# Reading the interface of a DUF1987 minibinder

The target is a DUF1987 domain-containing protein from a Bacteroidales bacterium: MKDLRIEGTKYTPEIIFDCTNKHFSISGNSRPENADAFFKEVFNWFEINGEEVMKLDAVGLIIDLEYFNSSSSKQILNILYKLEYLNPNNTVIKWYYDDEDEEILDAGKEFEEVTSLSFEFHKKR

The starting design is a 64-residue helical minibinder: NDEDEEEDAALVKEFLEKYDAIVASGKRDKATRRKLLRLLKDTRRRVKNPEVFQKLFDKAMSYV

The two are predicted to dock like this:
């Protein structure tokens, strides 16, 4: 079993998917020039590690993005659907938002509406 | 298997009929987006083959 560790940049998020330590996070900013290309590594990780994700008794995916564009929004929703397929009953989406950023909160509420996953909304200072 | 493929094929036909009805107005407003996302949610629960669902997802998200 291999973890996924992508270092964040000014334009692309940090991504950590670690089944051993049960730590799953996407954080920072997401405006890659090619969202399909950037997120391909994430979906390849699910292909390789899907069975291990199915066996987890808890998946808490932290979403802590200050900004993401529409192409990233599609990819994030696709990741949520992957988790819904693999481990619907043990997955909780921990959605972080800044009180001043209505767009981030609204996006999280939309994703909650269109998935069957449990969400926790965590207000930043 | 052939039963899963037939079930998914029927779901694809049902999705496309509802999709066509939703996009018939040509509107790209928030209400239309919500209808398409809800259609995706309902279809996601029922489709057996993830690759089949992925194609429907890509189609709906290309409109919105």
């Amino acid at each position: 079993m291999k973890d996924l560790r992508i270092e964040g940049t000014k334009y692309t998020p940090e991504i950590i998917f670690d089944c051993t330590n049960k730590h799953f996070s996407i954080s920072g900013n997401s405006r890659p020039e090619n969202a399909d290309a950037f997120f391909k590594e994430v979906f390849n990780w699910f292909e390789i590690n899907g069975e291990e994700v199915m066996k987890l008794d808890a998946v808490g995916l932290i979403i802590d993005l200050e900004y993401f564009n529409s192409s990233s929004s599609k990819q994030i929703l696709n990741i949520l659907y992957k988790l819904e397929y693999l481990n619907p009953n043990n997955t909780v989406i921990k959605w972080y938002y800044d009180d001043e950023d209505e767009e981030i909160l609204d996006a999280g509420k939309e994703f909650e509406e269109v998935t069957s996953l449990s969400f926790e909304f965590h207000k930043k200072r | 298997n052939d039963e899963d493929e037939e079930e998914d094929a029927a779901l694809v036909k049902e999705f496309l009929e509802k999709y066509d009805a939703i996009v018939a107005s040509g509107k790209r407003d928030k209400a239309t987006r919500r209808k398409l996302l809800r259609l995706l949610k309902d279809t996601r629960r029922r489709v057996k083959n993830p690759e089949v669902f992925q194609k429907l997802f890509d189609k709906a998200m290309s409109y919105v």

The site has two neighboring helical patches, one presenting target K74, L77, N78 and Y81, the other E110, E113 and V114. The binder meets the first mainly with its third helix and the second mainly with its second helix. Below, residues numbered up to 64 are the binder's, and higher numbers are the target's.

No experiment stands behind these structures or binding outcomes; all are predictions. Each step mutates the parent sequence, meaning the best design so far, and is compared with it.

## Step 1: Q54->V/D58->H

Binder Q54 grazes target N78, and D58 forms a salt bridge with K74. What does Q54->V/D58->H do to the interaction?

Prediction: It loosens the interaction. The variant cannot be placed reliably on the target. Losing the negative charge opposite K74 may matter, as may losing the amide at 54, but the two changes cannot be separated.

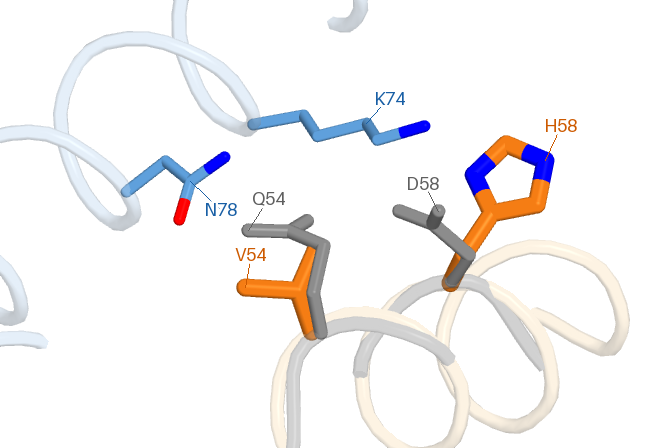
Q54->V/D58->H laid onto the parent's pose near K74 and N78, with old side chains gray, new ones orange and target residues blue. Dashes in these pictures mark polar contacts in a single prediction; a bond that most other predictions lack is treated as absent in the text.

## Step 2: V64->I

V64, at the binder's tail, has no lasting contact with the target. Does V64->I improve affinity?

Prediction: No, affinity is about steady, and the parent stays. Isoleucine makes no lasting contact either, so its extra carbon seems to have nothing to press against.

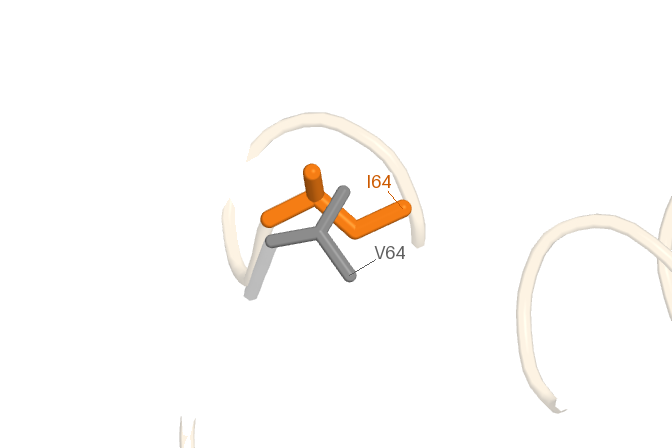
V64->I, with no target residue near enough to draw.

## Step 3: R38->Y/R45->K

R38 forms a salt bridge with target E113, while R45 has no stable partner there. Does R38->Y/R45->K damage the interface?

Prediction: No, it likely benefits binding greatly, and both mutations enter the parent sequence. Y38 hydrogen-bonds to E113 and lies against it, K45 brushes S116, and Q54 gains a hydrogen bond to K82. Tyrosine may suit this glutamate by offering both a donor and a broad ring, though neither mutation is tested alone.

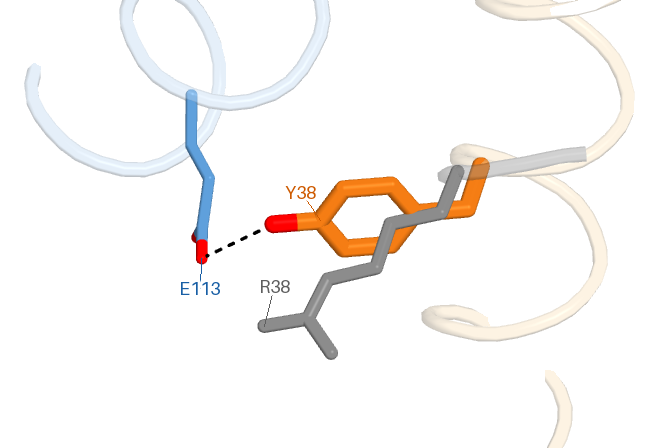
R38->Y beside target E113.

## Step 4: L37->V/F57->I

L37 rests on target E110 and V114, and F57 spans K74, L77, N78 and Y81. How does L37->V/F57->I look for binding?

Prediction: Poor; binding deteriorates sharply, and no dependable pose emerges. Both replacements are greasy but smaller, which may leave gaps against both patches at once.

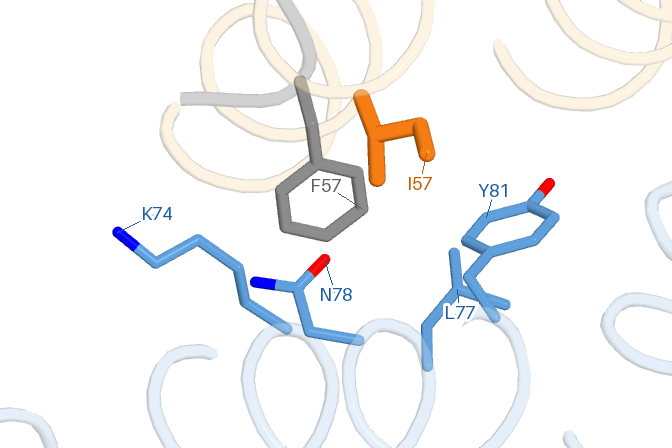
F57->I among target K74, L77, N78 and Y81.

## Step 5: F57->I

Here L37 stays, and only the ring lying across target K74, L77, N78 and Y81 changes. Is F57->I an improvement over the parent sequence?

Prediction: No, it is a large step backward. I57 keeps N78 and Y81 but no longer reaches K74 or L77. The Q54 bond to K82 also goes, along with a contact between R44 and Y85. The ring's breadth appears to matter beyond simple hydrophobicity.

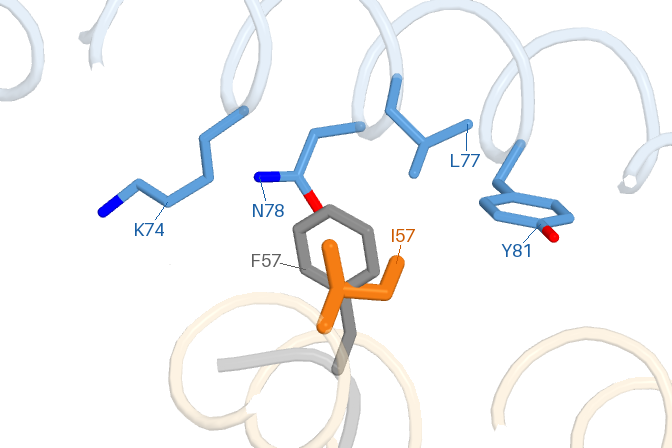
F57->I as a single mutation, with target K74, L77, N78 and Y81.

## Step 6: R33->M/K45->E

R33 pairs with the charge of target E110, and K45 only skims S116. What does R33->M/K45->E do to the interaction?

Prediction: It loosens the interaction considerably. M33 finds no regular partner, and E45 still skims S116. R34 picks up a salt bridge to E110, but K41 loses its hydrogen bond to the E113 backbone. Together the mutations make the binder less positive near an acidic patch, a plausible cause.

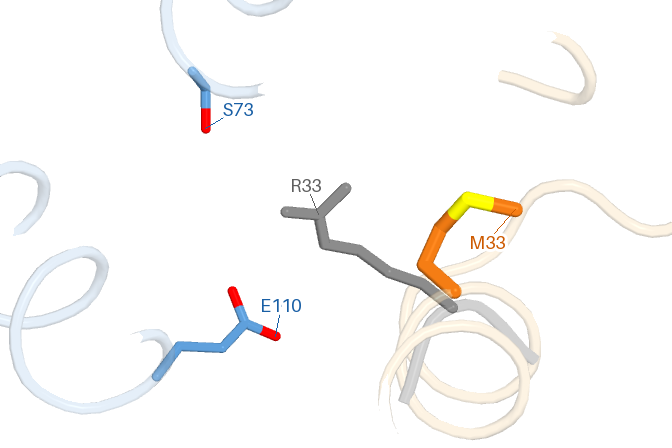
R33->M near target S73 and E110.

## Step 7: L11->V/V64->I

Neither L11, in the first helix, nor V64 holds a contact with the target. Does L11->V/V64->I improve affinity?

Prediction: Yes, affinity improves, and both mutations are carried forward. V11 stays off the target and I64 just reaches K74. The M61 backbone gains a hydrogen bond to K74, while F57 stops touching that lysine. These small shifts do not clearly explain the gain. V64->I alone was neutral, but in an earlier parent, so the credit remains uncertain.

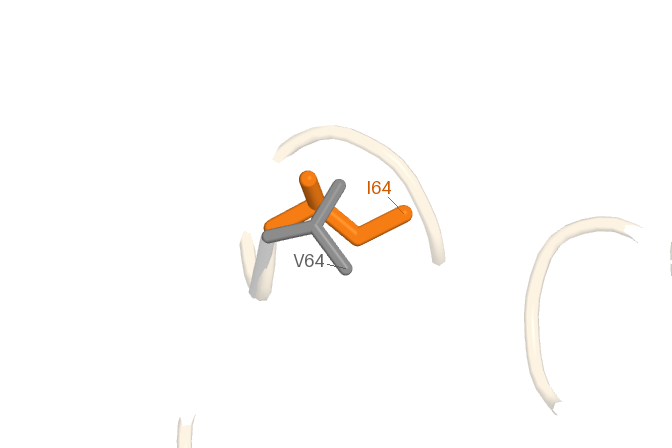
V64->I, again with no target residue close enough to show.

## Step 8: Q54->L

Q54 hydrogen-bonds to target K82. Does Q54->L damage the interface?

Prediction: Yes, binding likely suffers badly, and the variant has no trustworthy pose. Leucine is similar in size but cannot accept a hydrogen bond from lysine. With the valine of step 1, this suggests that the position needs a polar group.

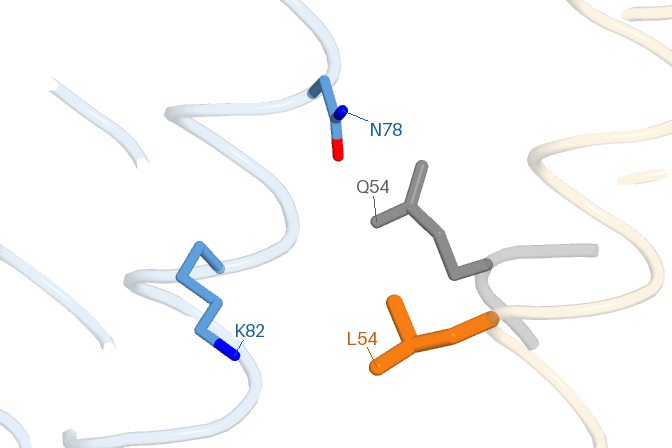
Q54->L beside target N78 and K82.

## Step 9: L37->F/Y38->P

L37 sits against target E110 and V114, and Y38 hydrogen-bonds to E113. How does L37->F/Y38->P look for binding?

Prediction: Very poor; binding deteriorates and the pose shifts. F37 adds F111 to its contacts, while P38 hardly meets E113. New salt bridges join K30 to D106 and D58 to K74, and F57 regains K74. However, the R34–E113, P50–Y85 and Q54–K82 contacts disappear. Proline may distort the helix, or the larger ring may displace it; fresh contacts do not guarantee a better design.

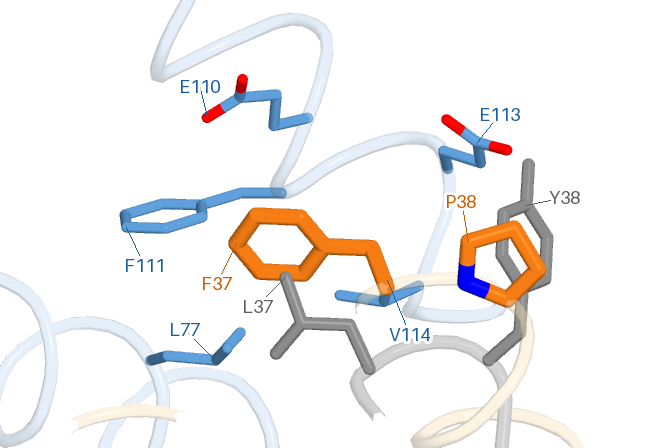
L37->F/Y38->P with target L77, E110, F111, E113 and V114.

## Step 10: F57->E/M61->E

F57 covers target L77, N78 and Y81. M61 lies against K74 and bonds to it through the backbone. Is F57->E/M61->E an improvement over the parent sequence?

Prediction: No, it is a long step backward, with no reliable placement. Although K74 offers a positive charge, covering L77 and Y81 with a carboxylate probably costs more than any charge pairing returns.

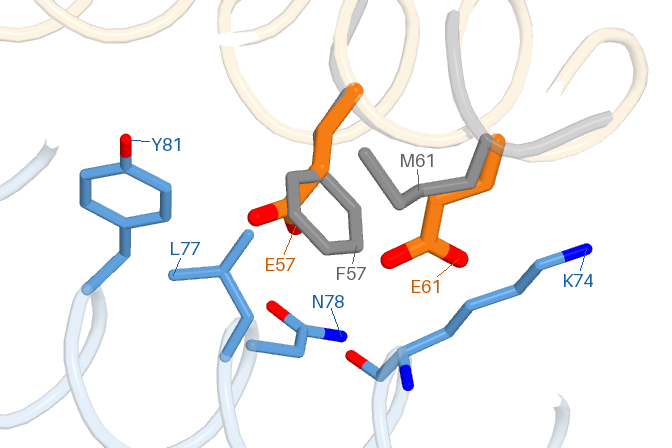
F57->E/M61->E laid onto the parent's pose, with target K74, L77, N78 and Y81.

## Step 11: L37->R

L37 touches both an acidic target residue, E110, and a nonpolar one, V114. What does L37->R do to the interaction?

Prediction: It loosens the interaction severely, leaving the pose unresolved. Arginine could in principle pair with E110, but this spot seems to call for close nonpolar packing, which a long charged chain supplies poorly.

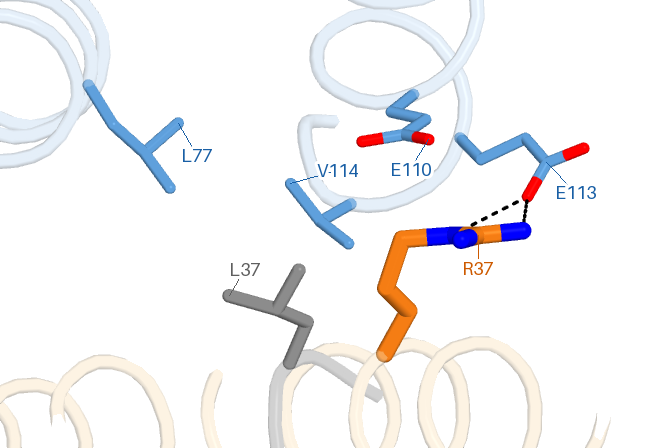
L37->R among target L77, E110, E113 and V114.

## Step 12: L37->V

The same leucine, resting on target E110 and V114, now becomes a shorter hydrophobic residue. Does L37->V improve affinity?

Prediction: No, affinity drops steeply, and no convincing pose is found. Valine has less reach and is less comfortable in a helix. Each mutation from step 4 is thus predicted to be harmful by itself.

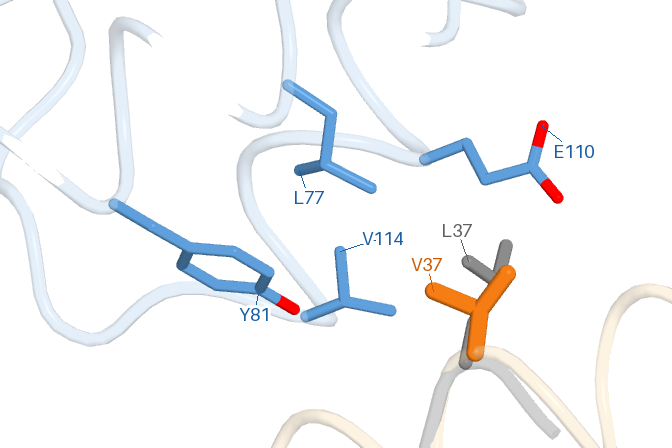
L37->V with target L77, Y81, E110 and V114.

## Step 13: R34->F/Y38->L

Both residues hold target E113, R34 by a salt bridge and Y38 by a hydrogen bond. Does R34->F/Y38->L damage the interface?

Prediction: Yes, binding likely suffers. F34 settles against E110, E113 and V114, while L38 only grazes V114. The added packing apparently cannot make up for removing both polar partners of the E113 carboxylate.

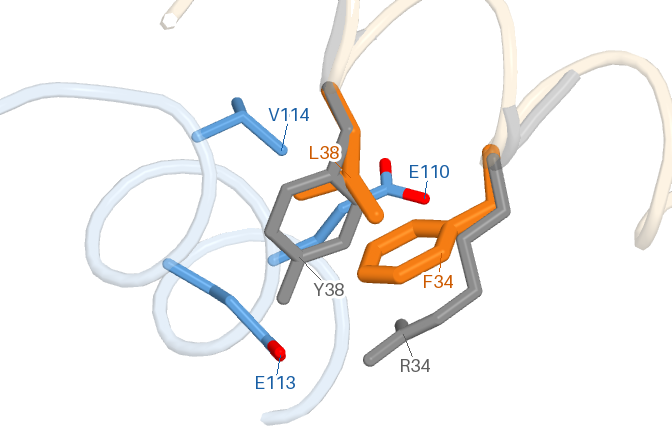
R34->F/Y38->L facing target E110, E113 and V114.

## Step 14: R34->P/K41->T

R34 pairs with target E113, while K41 bonds to that residue's backbone and leans on V114. How does R34->P/K41->T look for binding?

Prediction: Poor; binding deteriorates greatly, and the binder finds no well-defined position. Proline removes a charge and may kink the helix, while threonine is probably too short to replace lysine. Either could be responsible.

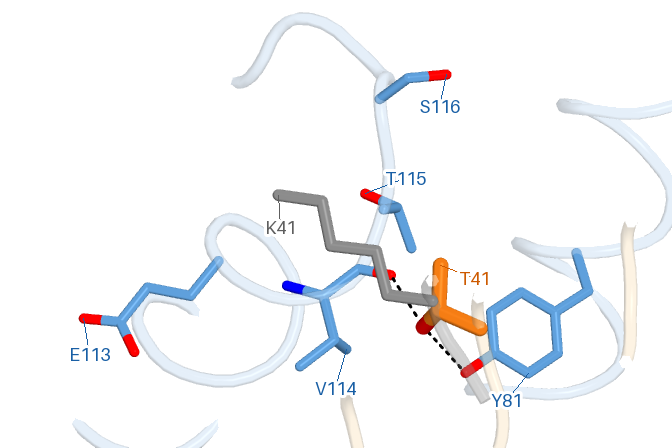
K41->T near target Y81, E113, V114, T115 and S116.

## Step 15: L37->I/P50->I

L37 contacts target E110 and V114, and P50 rests on Y85. Is L37->I/P50->I an improvement over the parent sequence?

Prediction: No, it is a major step backward, without a credible pose. Isoleucine matches leucine in size but branches nearer the backbone, so exact shape may matter at 37. Replacing P50 could equally disturb the third helix.

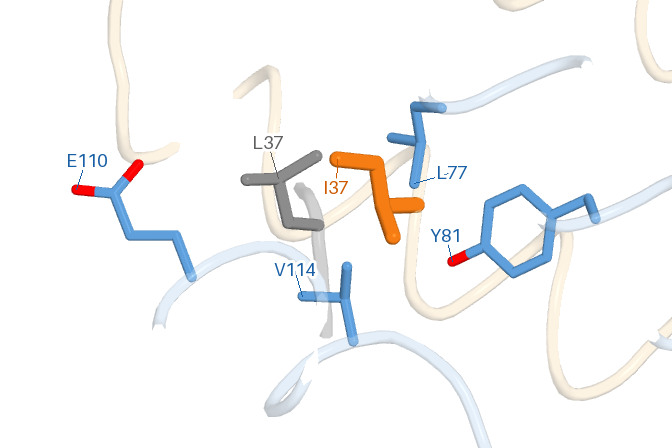
L37->I with target L77, Y81, E110 and V114.

## Step 16: R34->E

R34 makes a salt bridge to target E113. What does R34->E do to the interaction?

Prediction: It loosens the interaction. E34 keeps no regular target contact. F57 returns to K74, but the M61 backbone lets go of it. The likely cause is the lost charge pair, which phenylalanine and proline also remove, perhaps compounded here by repulsion.

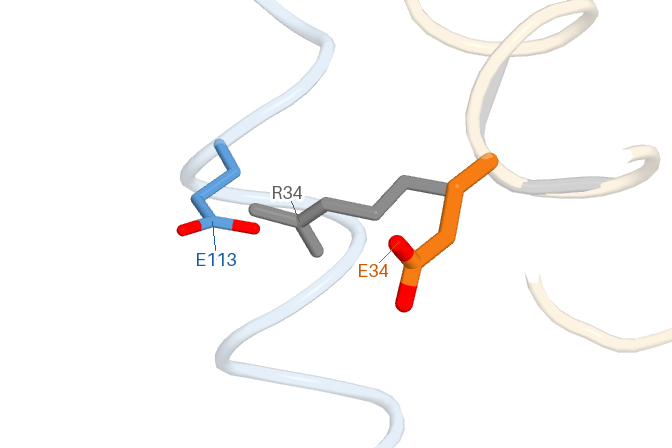
R34->E opposite target E113.

## Step 17: R44->F

R44 lies against target Y81. Does R44->F improve affinity?

Prediction: Yes, affinity improves, and the mutation is kept. F44 retains Y81 and also packs against E84 and Y85. This arginine has no salt bridge to give up, and a rigid aromatic ring probably fits the two tyrosines better.

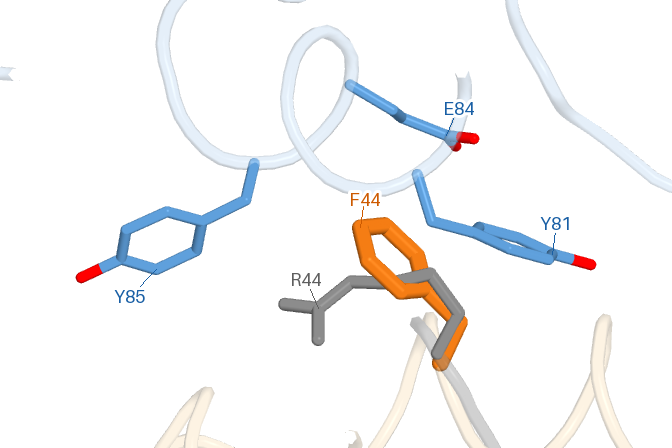
R44->F with target Y81, E84 and Y85.

## The resulting design

The best design overall carries L11->V/R38->Y/R44->F/R45->K/V64->I. It is predicted to bind far better than the start, and its modelled interface is well defined.

Its sequence is: NDEDEEEDAAVVKEFLEKYDAIVASGKRDKATRRKLLYLLKDTFKRVKNPEVFQKLFDKAMSYI

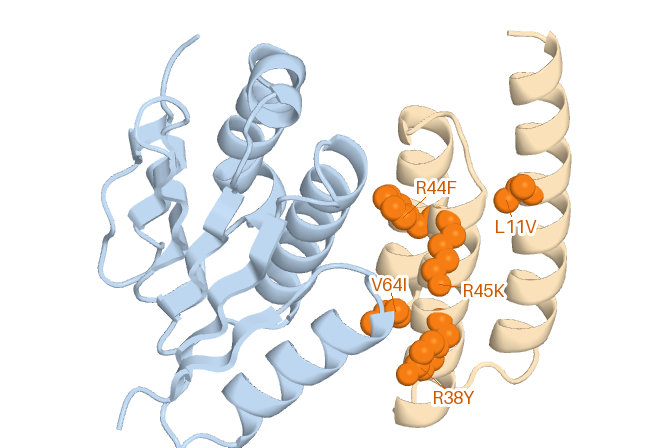
The whole final complex, with the target pale blue, the binder pale orange and side chains that differ from the start as orange spheres.

## What this target wants

Around target L77, Y81 and Y85, the predictions favor broad nonpolar side chains. Phenylalanine is preferred to isoleucine at binder position 57 and to arginine at 44. P50, F53 and M61 complete this surface, though none is tested alone. At its edge, position 54 favors glutamine, which hydrogen-bonds to N78 and K82 in the final model.

At target E110, E113 and V114, they favor leucine at 37 surrounded by positive charges and hydrogen-bond donors: R33 for E110, R34 and Y38 for the E113 side chain, and K41 for its backbone. Every variant that replaces L37 is predicted to bind far worse, even with the similar valine. Of the surrounding residues, only R34 is tested singly.

The predictions argue against shrinking 37 or 57, putting charges in those packed positions, or making 54 hydrophobic. They also disfavor variants that put proline in the second helix or strip polar partners from the target's acidic patch.